The starting design is a 123-residue nanobody directed at the U6 snRNA-associated Sm-like protein LSm6 from Dikarya.

Nanobody: QVQLQESGGGLVQAGDSLRLSCAASGRISSKYIMGWFRQAPGKEREFVAASGSRTVYDDSVKGRFTISRNNAKNTVYLQMNSLKPEDTAVYYCVAGSKSLIYLGPDFEKALYWGQGTQVTVSS

Target, possibly one domain of the protein: MSDPSKFLSGIRGERVVVKLHSGIEYKGRLQSIDSFMNIVLHDSSEHINNNLTHKYNDMFIRGNNVLYISAD

Modelled complex:
Amino acid sequence: MSDPSKFLSGIRGERVVVKLHSGIEYKGRLQSIDSFMNIVLHDSSEHINNNLTHKYNDMFIRGNNVLYISAD
Amino acid sequence: QVQLQESGGGLVQAGDSLRLSCAASGRISSKYIMGWFRQAPGKEREFVAASGSRTVYDDSVKGRFTISRNNAKNTVYLQMNSLKPEDTAVYYCVAGSKSLIYLGPDFEKALYWGQGTQVTVSS
Repeated sequence: MSDPSKFLSGIRGERVVVKLHSGIEYKGRLQSIDSFMNIVLHDSSEHINNNLTHKYNDMFIRGNNVLYISAD
Repeated sequence: QVQLQESGGGLVQAGDSLRLSCAASGRISSKYIMGWFRQAPGKEREFVAASGSRTVYDDSVKGRFTISRNNAKNTVYLQMNSLKPEDTAVYYCVAGSKSLIYLGPDFEKALYWGQGTQVTVSS
């Protein structure tokens, strides 16, 4: 099995953008990622249509909602 | 835009060591996660090691393999100690641009891949 979570764990602590299938983007510091691509972000913010709509401290993202991840 | 060339593979005996090298044609600055994957005959490709802000190893190689990188020389290394027959595989150097590092089921397509180097460990 090609497990992307171990490779991506190489950037824990860095700021990332997590794009959801819904079109929503979450930006935050990557705290953890597991083998189901579930993600915890620190100091996160929600962006809809490139507009900041909400800020959160910690945020959990279900892996099946994730479209892509990139550095912020 | 990054081309990767592995070297250092070969045929060795169980218990031996090998050092793989991966030369990159582009700059492999802190903007890339570098890593190694491997594929044994009849098996799916599997993660071996990654070097980004942190270093991560698959449990099957932890303590035996060491990834390192020299960004100034655009080179990544995999030191493989205490080799076992189950380490027999084609080893691929990979680079993941941090600007797009995961694309769901297309994850592997978002990576830059070397051509692979064969490592064969006989008992």

All structures here, and all verdicts on binding, are computed rather than measured. Residues are numbered sequentially along each chain, not by an antibody scheme.

The nanobody surrounds Phe7, on a target helix, with its own Ile33, Phe37, Phe47, Ala50, Val94, Phe107 and Leu111. CDR2 makes backbone hydrogen bonds to target Gly10, and its Asp58 forms a salt bridge with target Lys6. CDR3 runs along a target strand, bonding to the backbone of Ile69 there and setting binder Ile101 and Tyr102 against hydrophobic side chains. Each mutant is made from the baseline, the best design so far, and compared with it.

After Ser53Arg in CDR2, with Ile101Met and Phe107Trp in CDR3, the predicted affinity is higher. Arg53 gives up serine's hydrogen bond to target Glu14 but lies along target Gly13 and Glu14. Met101 trades target Leu8 for Ser70 and keeps its backbone bond. Trp107 leaves target Phe7 and covers target Asp3 and Pro4. The larger side chains may fit the edges of the site better, though none can be credited alone. All three enter the baseline.

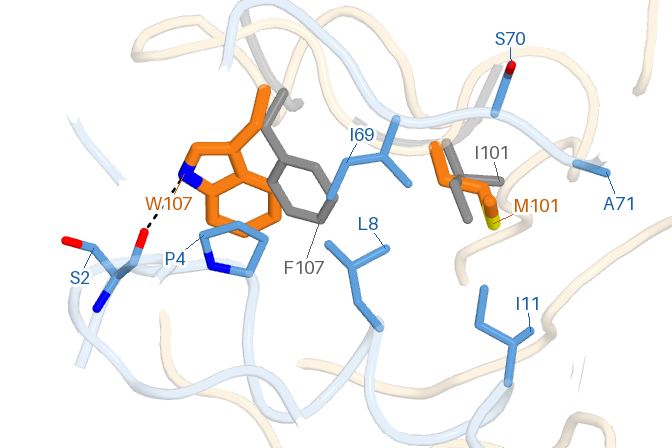
Ile101Met and Phe107Trp near target Pro4, Ile11 and Ile69, with old side chains gray, new ones orange and target residues blue. In every panel, a dashed line is a polar contact in that particular model; the text goes by what most predictions agree on, which may be fewer bonds.

In silico, the affinity of the Ile33Trp, Trp107Gln mutant declines steeply relative to the baseline. No reliable pose emerges, so only the old contacts can guide us. Ile33, in CDR1, sits against target Phe7 and Ile11, where tryptophan may be too bulky, while glutamine removes the ring covering target Asp3 and Pro4.

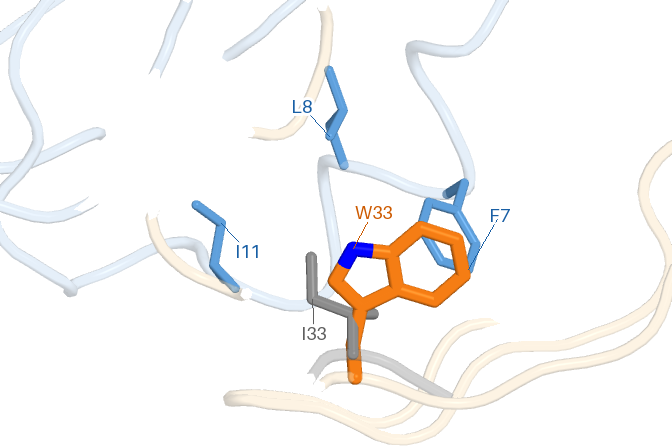
Ile33Trp, laid onto the earlier design's pose, beside target Phe7, Leu8 and Ile11.

Consider Gly96Thr, Leu103Val and Gly104Leu, all in CDR3. Relative to the baseline, the modelled affinity is greatly lowered. Thr96 now presses on target Phe7 and Leu104 on target Met37 and Val66, while Val103 stays as peripheral as the leucine was. Binder Lys98 loses its hold on target Ile11 and Glu14. Added contact need not help: the glycines may permit a loop shape that larger residues strain.

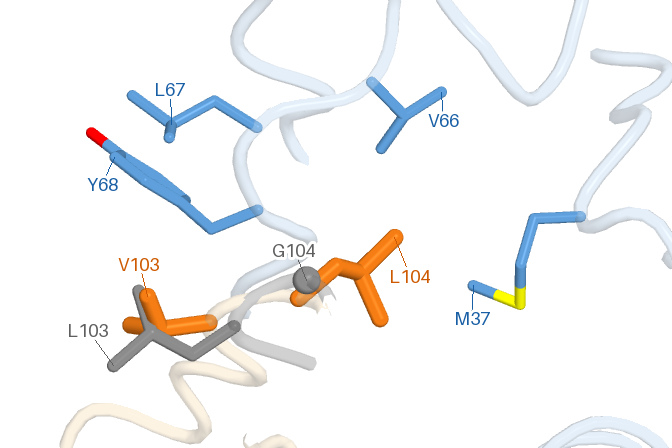
Gly104Leu and Leu103Val with target Met37, Val66, Leu67 and Tyr68.

Introduced into CDR3, Lys98His and Leu100Val give a predicted affinity that is roughly conserved. His98 loses the salt bridge to target Glu14 and the backbone bond to target Ala71, and Val100 draws back from target Tyr68. Binder Ser99 takes over that backbone bond, which may compensate. The salt bridge appears dispensable here, and the baseline is unchanged.

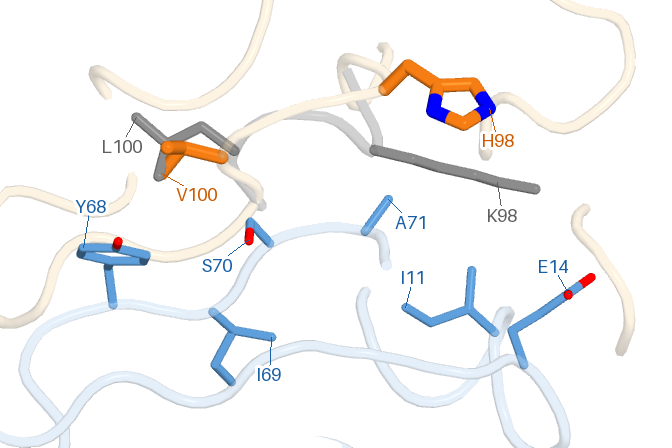
Lys98His and Leu100Val with target Glu14, Tyr68 and Ala71.

After Lys98Phe and Trp107Phe, the computed affinity is much lower. Phe98 has no charge to pair with target Glu14, though it extends to target Val16 and Ser70. Phe107 exchanges target Asp3 for Phe7 and Leu8. Meanwhile binder Met101 loses its packing against target Ile11, Ile69 and Ser70, suggesting that the new contacts come at the expense of how CDR3 is seated.

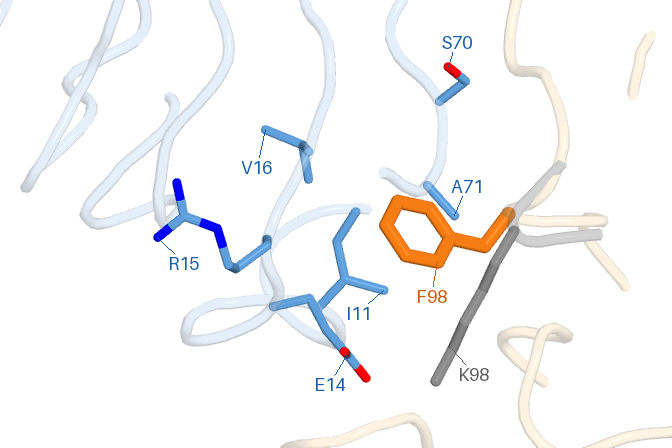
Lys98Phe among target Ile11, Glu14, Val16, Ser70 and Ala71.

In silico, the Ile33Thr, Gly104Glu mutant falls far below the baseline in affinity. It cannot be placed on the target with confidence. Threonine would bring a hydroxyl to target Phe7 and Ile11, and glutamate a charge near target Leu67. Both plausibly suit these greasy surroundings poorly, since polar groups pay a price for leaving water.

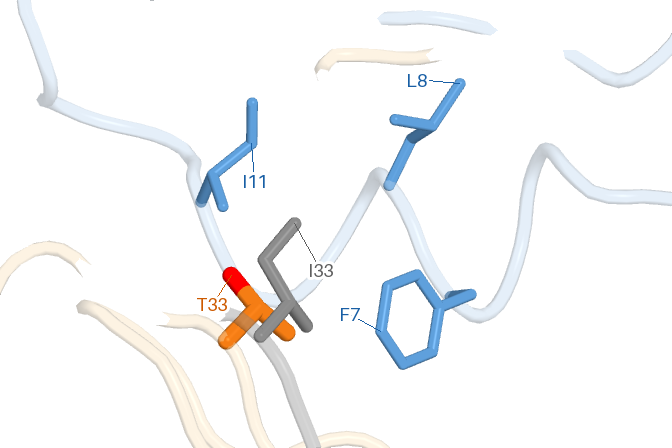
Ile33Thr beside target Phe7, Leu8 and Ile11.

Consider Ser99Gln and Tyr102Leu in CDR3. The expected affinity is lowered. Binder position 99 only grazes target Ser70 either way. Tyr102, however, spans target Pro4, Leu8, Met37, Val66 and Ile69, and Leu102 surrenders that packing along with the backbone bond to target Ile69. Binder Leu103 partly fills in, but losing the broad aromatic ring is the likely cost.

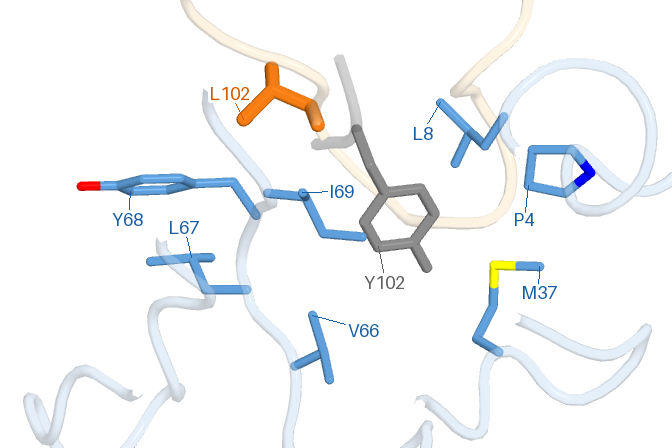
Tyr102Leu with target Pro4, Leu8, Met37, Val66 and Ile69.

Introduced together, Ile33Trp and the CDR2 mutation Gly52Ala leave the predicted affinity severely compromised. Trp33 keeps target Phe7 but loses Ile11, and Ala52 loses glycine's faint contact with target Gly10. Binder Val56 and Val94 also come away from target Ser9 and Phe7, respectively. Crowding around the helix could explain this, and a new salt bridge from Arg53 to target Glu14 does not rescue it.

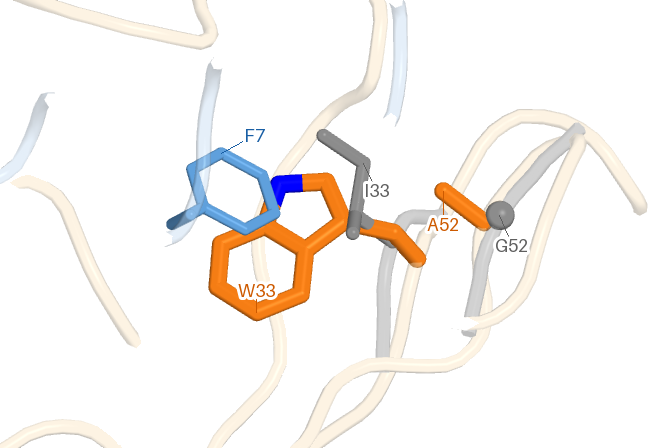
Ile33Trp and Gly52Ala with target Phe7, the old binder laid onto the new pose.

After Ser99Gly and Trp107Phe, the modelled affinity is lower. Gly99 remains marginal to the interface, Phe107 again swaps target Asp3 for Phe7 and Leu8, and binder Phe37 and Glu108 pick up target Ser2. Tryptophan may be the better fit at 107, but glycine could also loosen the loop, and this pair cannot separate the two effects.

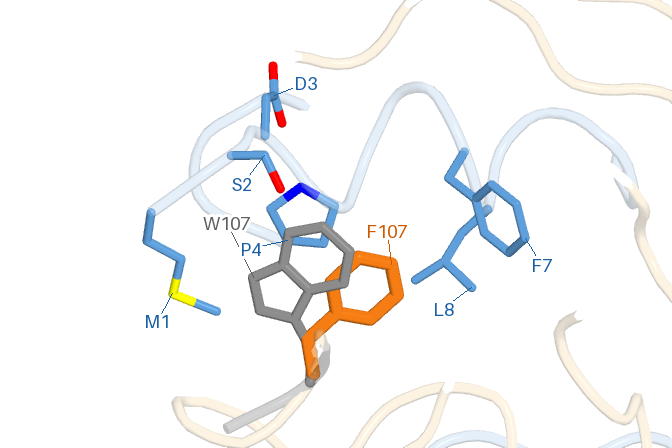
Trp107Phe with target Ser2, Asp3, Pro4, Phe7 and Leu8.

In silico, the affinity of the Ile33Leu, Ser97Val mutant improves over the baseline. Leu33 retains target Phe7 and Ile11 and adds Leu8 and Gly10. Leucine is the same size as isoleucine but branches farther from the backbone, which may match the helix better. Binder position 97, in CDR3, has no persistent target contact before or after, so any contribution is probably indirect. Both mutations are carried forward.

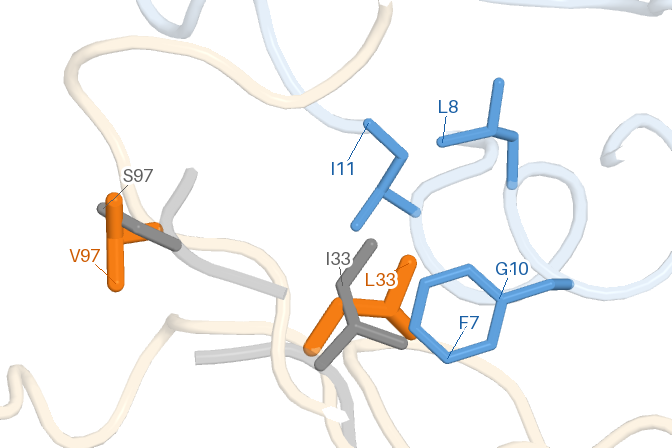
Ile33Leu and Ser97Val with target Phe7, Leu8, Gly10 and Ile11.

Consider Gly52Leu and Arg53Glu. Relative to the new baseline, the computed affinity is sharply lowered. Leu52 reaches target Ile11 and Glu14, but Glu53 puts a negative charge beside that same glutamate. Binder positions 53 and 54 both lose their backbone bonds to target Gly10. Repulsion, added bulk or both may be lifting CDR2 off the helix.

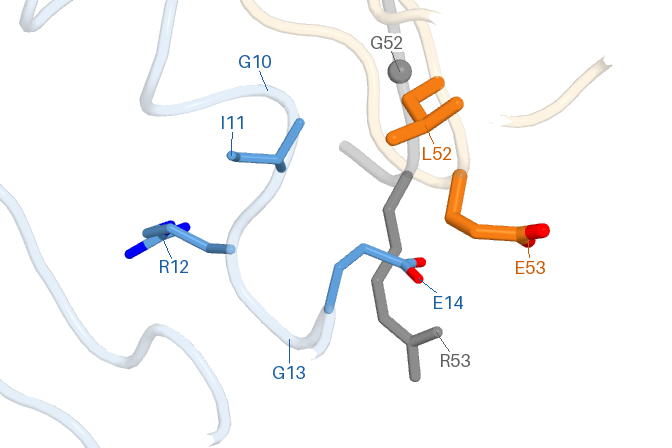
Arg53Glu and Gly52Leu along target Gly10 through Glu14.

Introduced into the binder, Ala50Met and Leu100Phe give a much weaker predicted affinity. Met50, in CDR2, touches target Phe7 as alanine did, while Phe100 merely brushes target Tyr68, on which leucine rested. Binder Leu33 loses target Leu8 and Gly10, and binder Val94 loses target Phe7. The longer methionine may overfill the pocket around that ring, although Phe100 could share the blame.

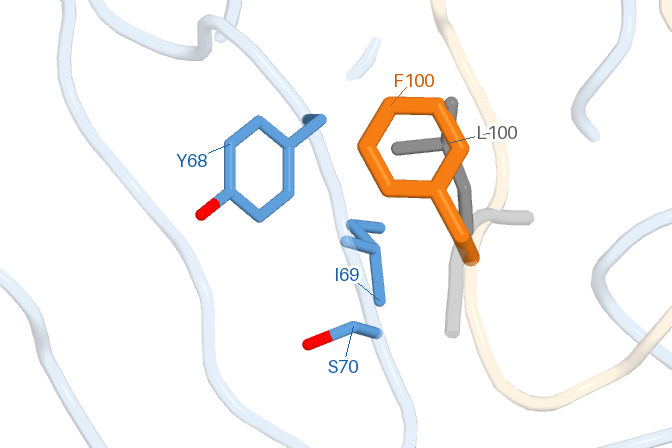
Leu100Phe beside target Tyr68, Ile69 and Ser70.

After Gly35Arg in CDR1 and Arg54Ile in CDR2, the expected affinity is far lower, and the model settles on no trustworthy pose. Gly35 lies at the fringe of target Phe7, where a long, charged side chain probably has little room. Arg54 hydrogen-bonds to the backbone of target Gly10 and Arg12, so replacing it may sacrifice useful contacts even while separating two positive charges.

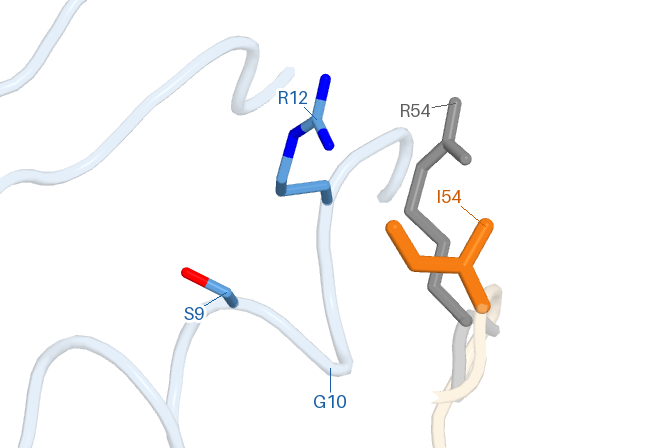
Arg54Ile, laid onto the earlier design's pose, near target Ser9, Gly10 and Arg12.

In silico, the Met101Leu, Gly104Ala mutant surpasses the baseline in affinity. Leu101 keeps target Ile11 and the backbone bond to target Ile69, while letting go of target Ser70 and Ala71. Ala104 preserves glycine's backbone bond to target Leu67 and now nestles against that residue, as does binder Leu103. A methyl group may fit where leucine and glutamate were too much, though neither mutation is tested alone. Both join the baseline.

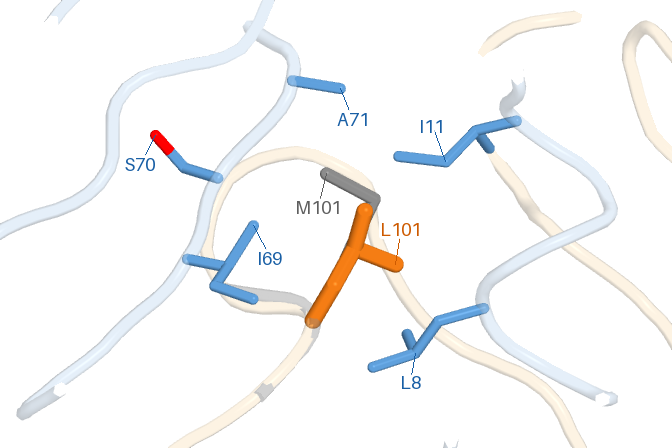
Met101Leu with target Ile11, Ile69, Ser70 and Ala71.

Consider Arg53Tyr and Tyr102Leu. The predicted affinity is greatly reduced. Tyr53 keeps the backbone bond to target Gly10 but loses the hydrogen bond that Arg53, in this baseline, makes to the backbone of target Arg12. Leu102 contacts only target Ile11 and Ile69, without its backbone bond, and the binder shifts on the target. This second setback involving Tyr102Leu strengthens the case for tyrosine.

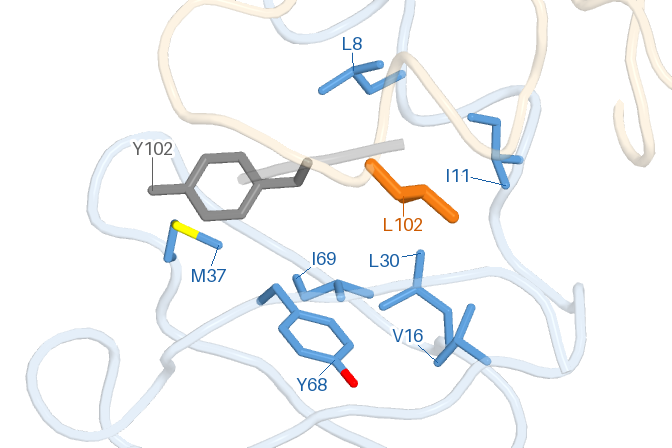
Tyr102Leu with target Leu8, Ile11, Met37, Tyr68 and Ile69.

Introduced together, Arg53Ser, Lys98Phe and Leu101Asp give a computed affinity that is badly compromised. The pose is too uncertain to read. Aspartate would place a charge against target Ile11, a plausible penalty, but the other mutations also remove side chains that reach target Glu14.

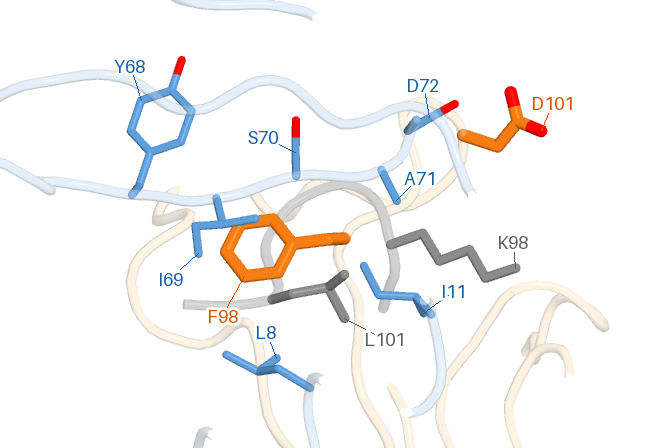
Lys98Phe and Leu101Asp, laid onto the earlier design's pose, near target Ile11, Ile69 and Ala71.

The best design overall carries Ile33Leu, Ser53Arg, Ser97Val, Ile101Leu, Gly104Ala and Phe107Trp. Its interface is confidently modelled, and it is predicted to bind far better than the start.

Its sequence: QVQLQESGGGLVQAGDSLRLSCAASGRISSKYLMGWFRQAPGKEREFVAASGRRTVYDDSVKGRFTISRNNAKNTVYLQMNSLKPEDTAVYYCVAGVKSLLYLAPDWEKALYWGQGTQVTVSS

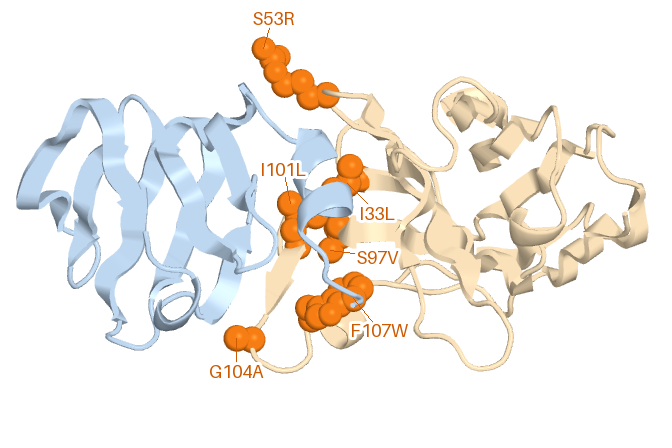
The whole final complex, with the target pale blue, the binder pale orange and side chains that differ from the start as orange spheres.

The predictions favor a binder that encloses target Phe7 snugly and preserves backbone bonds to target Gly10, Leu67 and Ile69. Because mutations always came in groups, preferences at single positions are inferences. Against the helix, they point to a medium-sized hydrophobic residue such as leucine at binder position 33, small residues at 35, 50 and 52, and arginines at 53 and 54. In CDR3, they favor glycine at 96, a hydrophobic residue such as leucine at 101, tyrosine at 102, alanine at 104, and tryptophan at 107 over the target's N-terminus. Binder position 98 seems to accept lysine or histidine more readily than phenylalanine. The predictions argue against extra bulk around target Phe7, polar or charged groups on the hydrophobic patches, negative charge beside target Glu14, and new contacts that displace well-seated neighbours.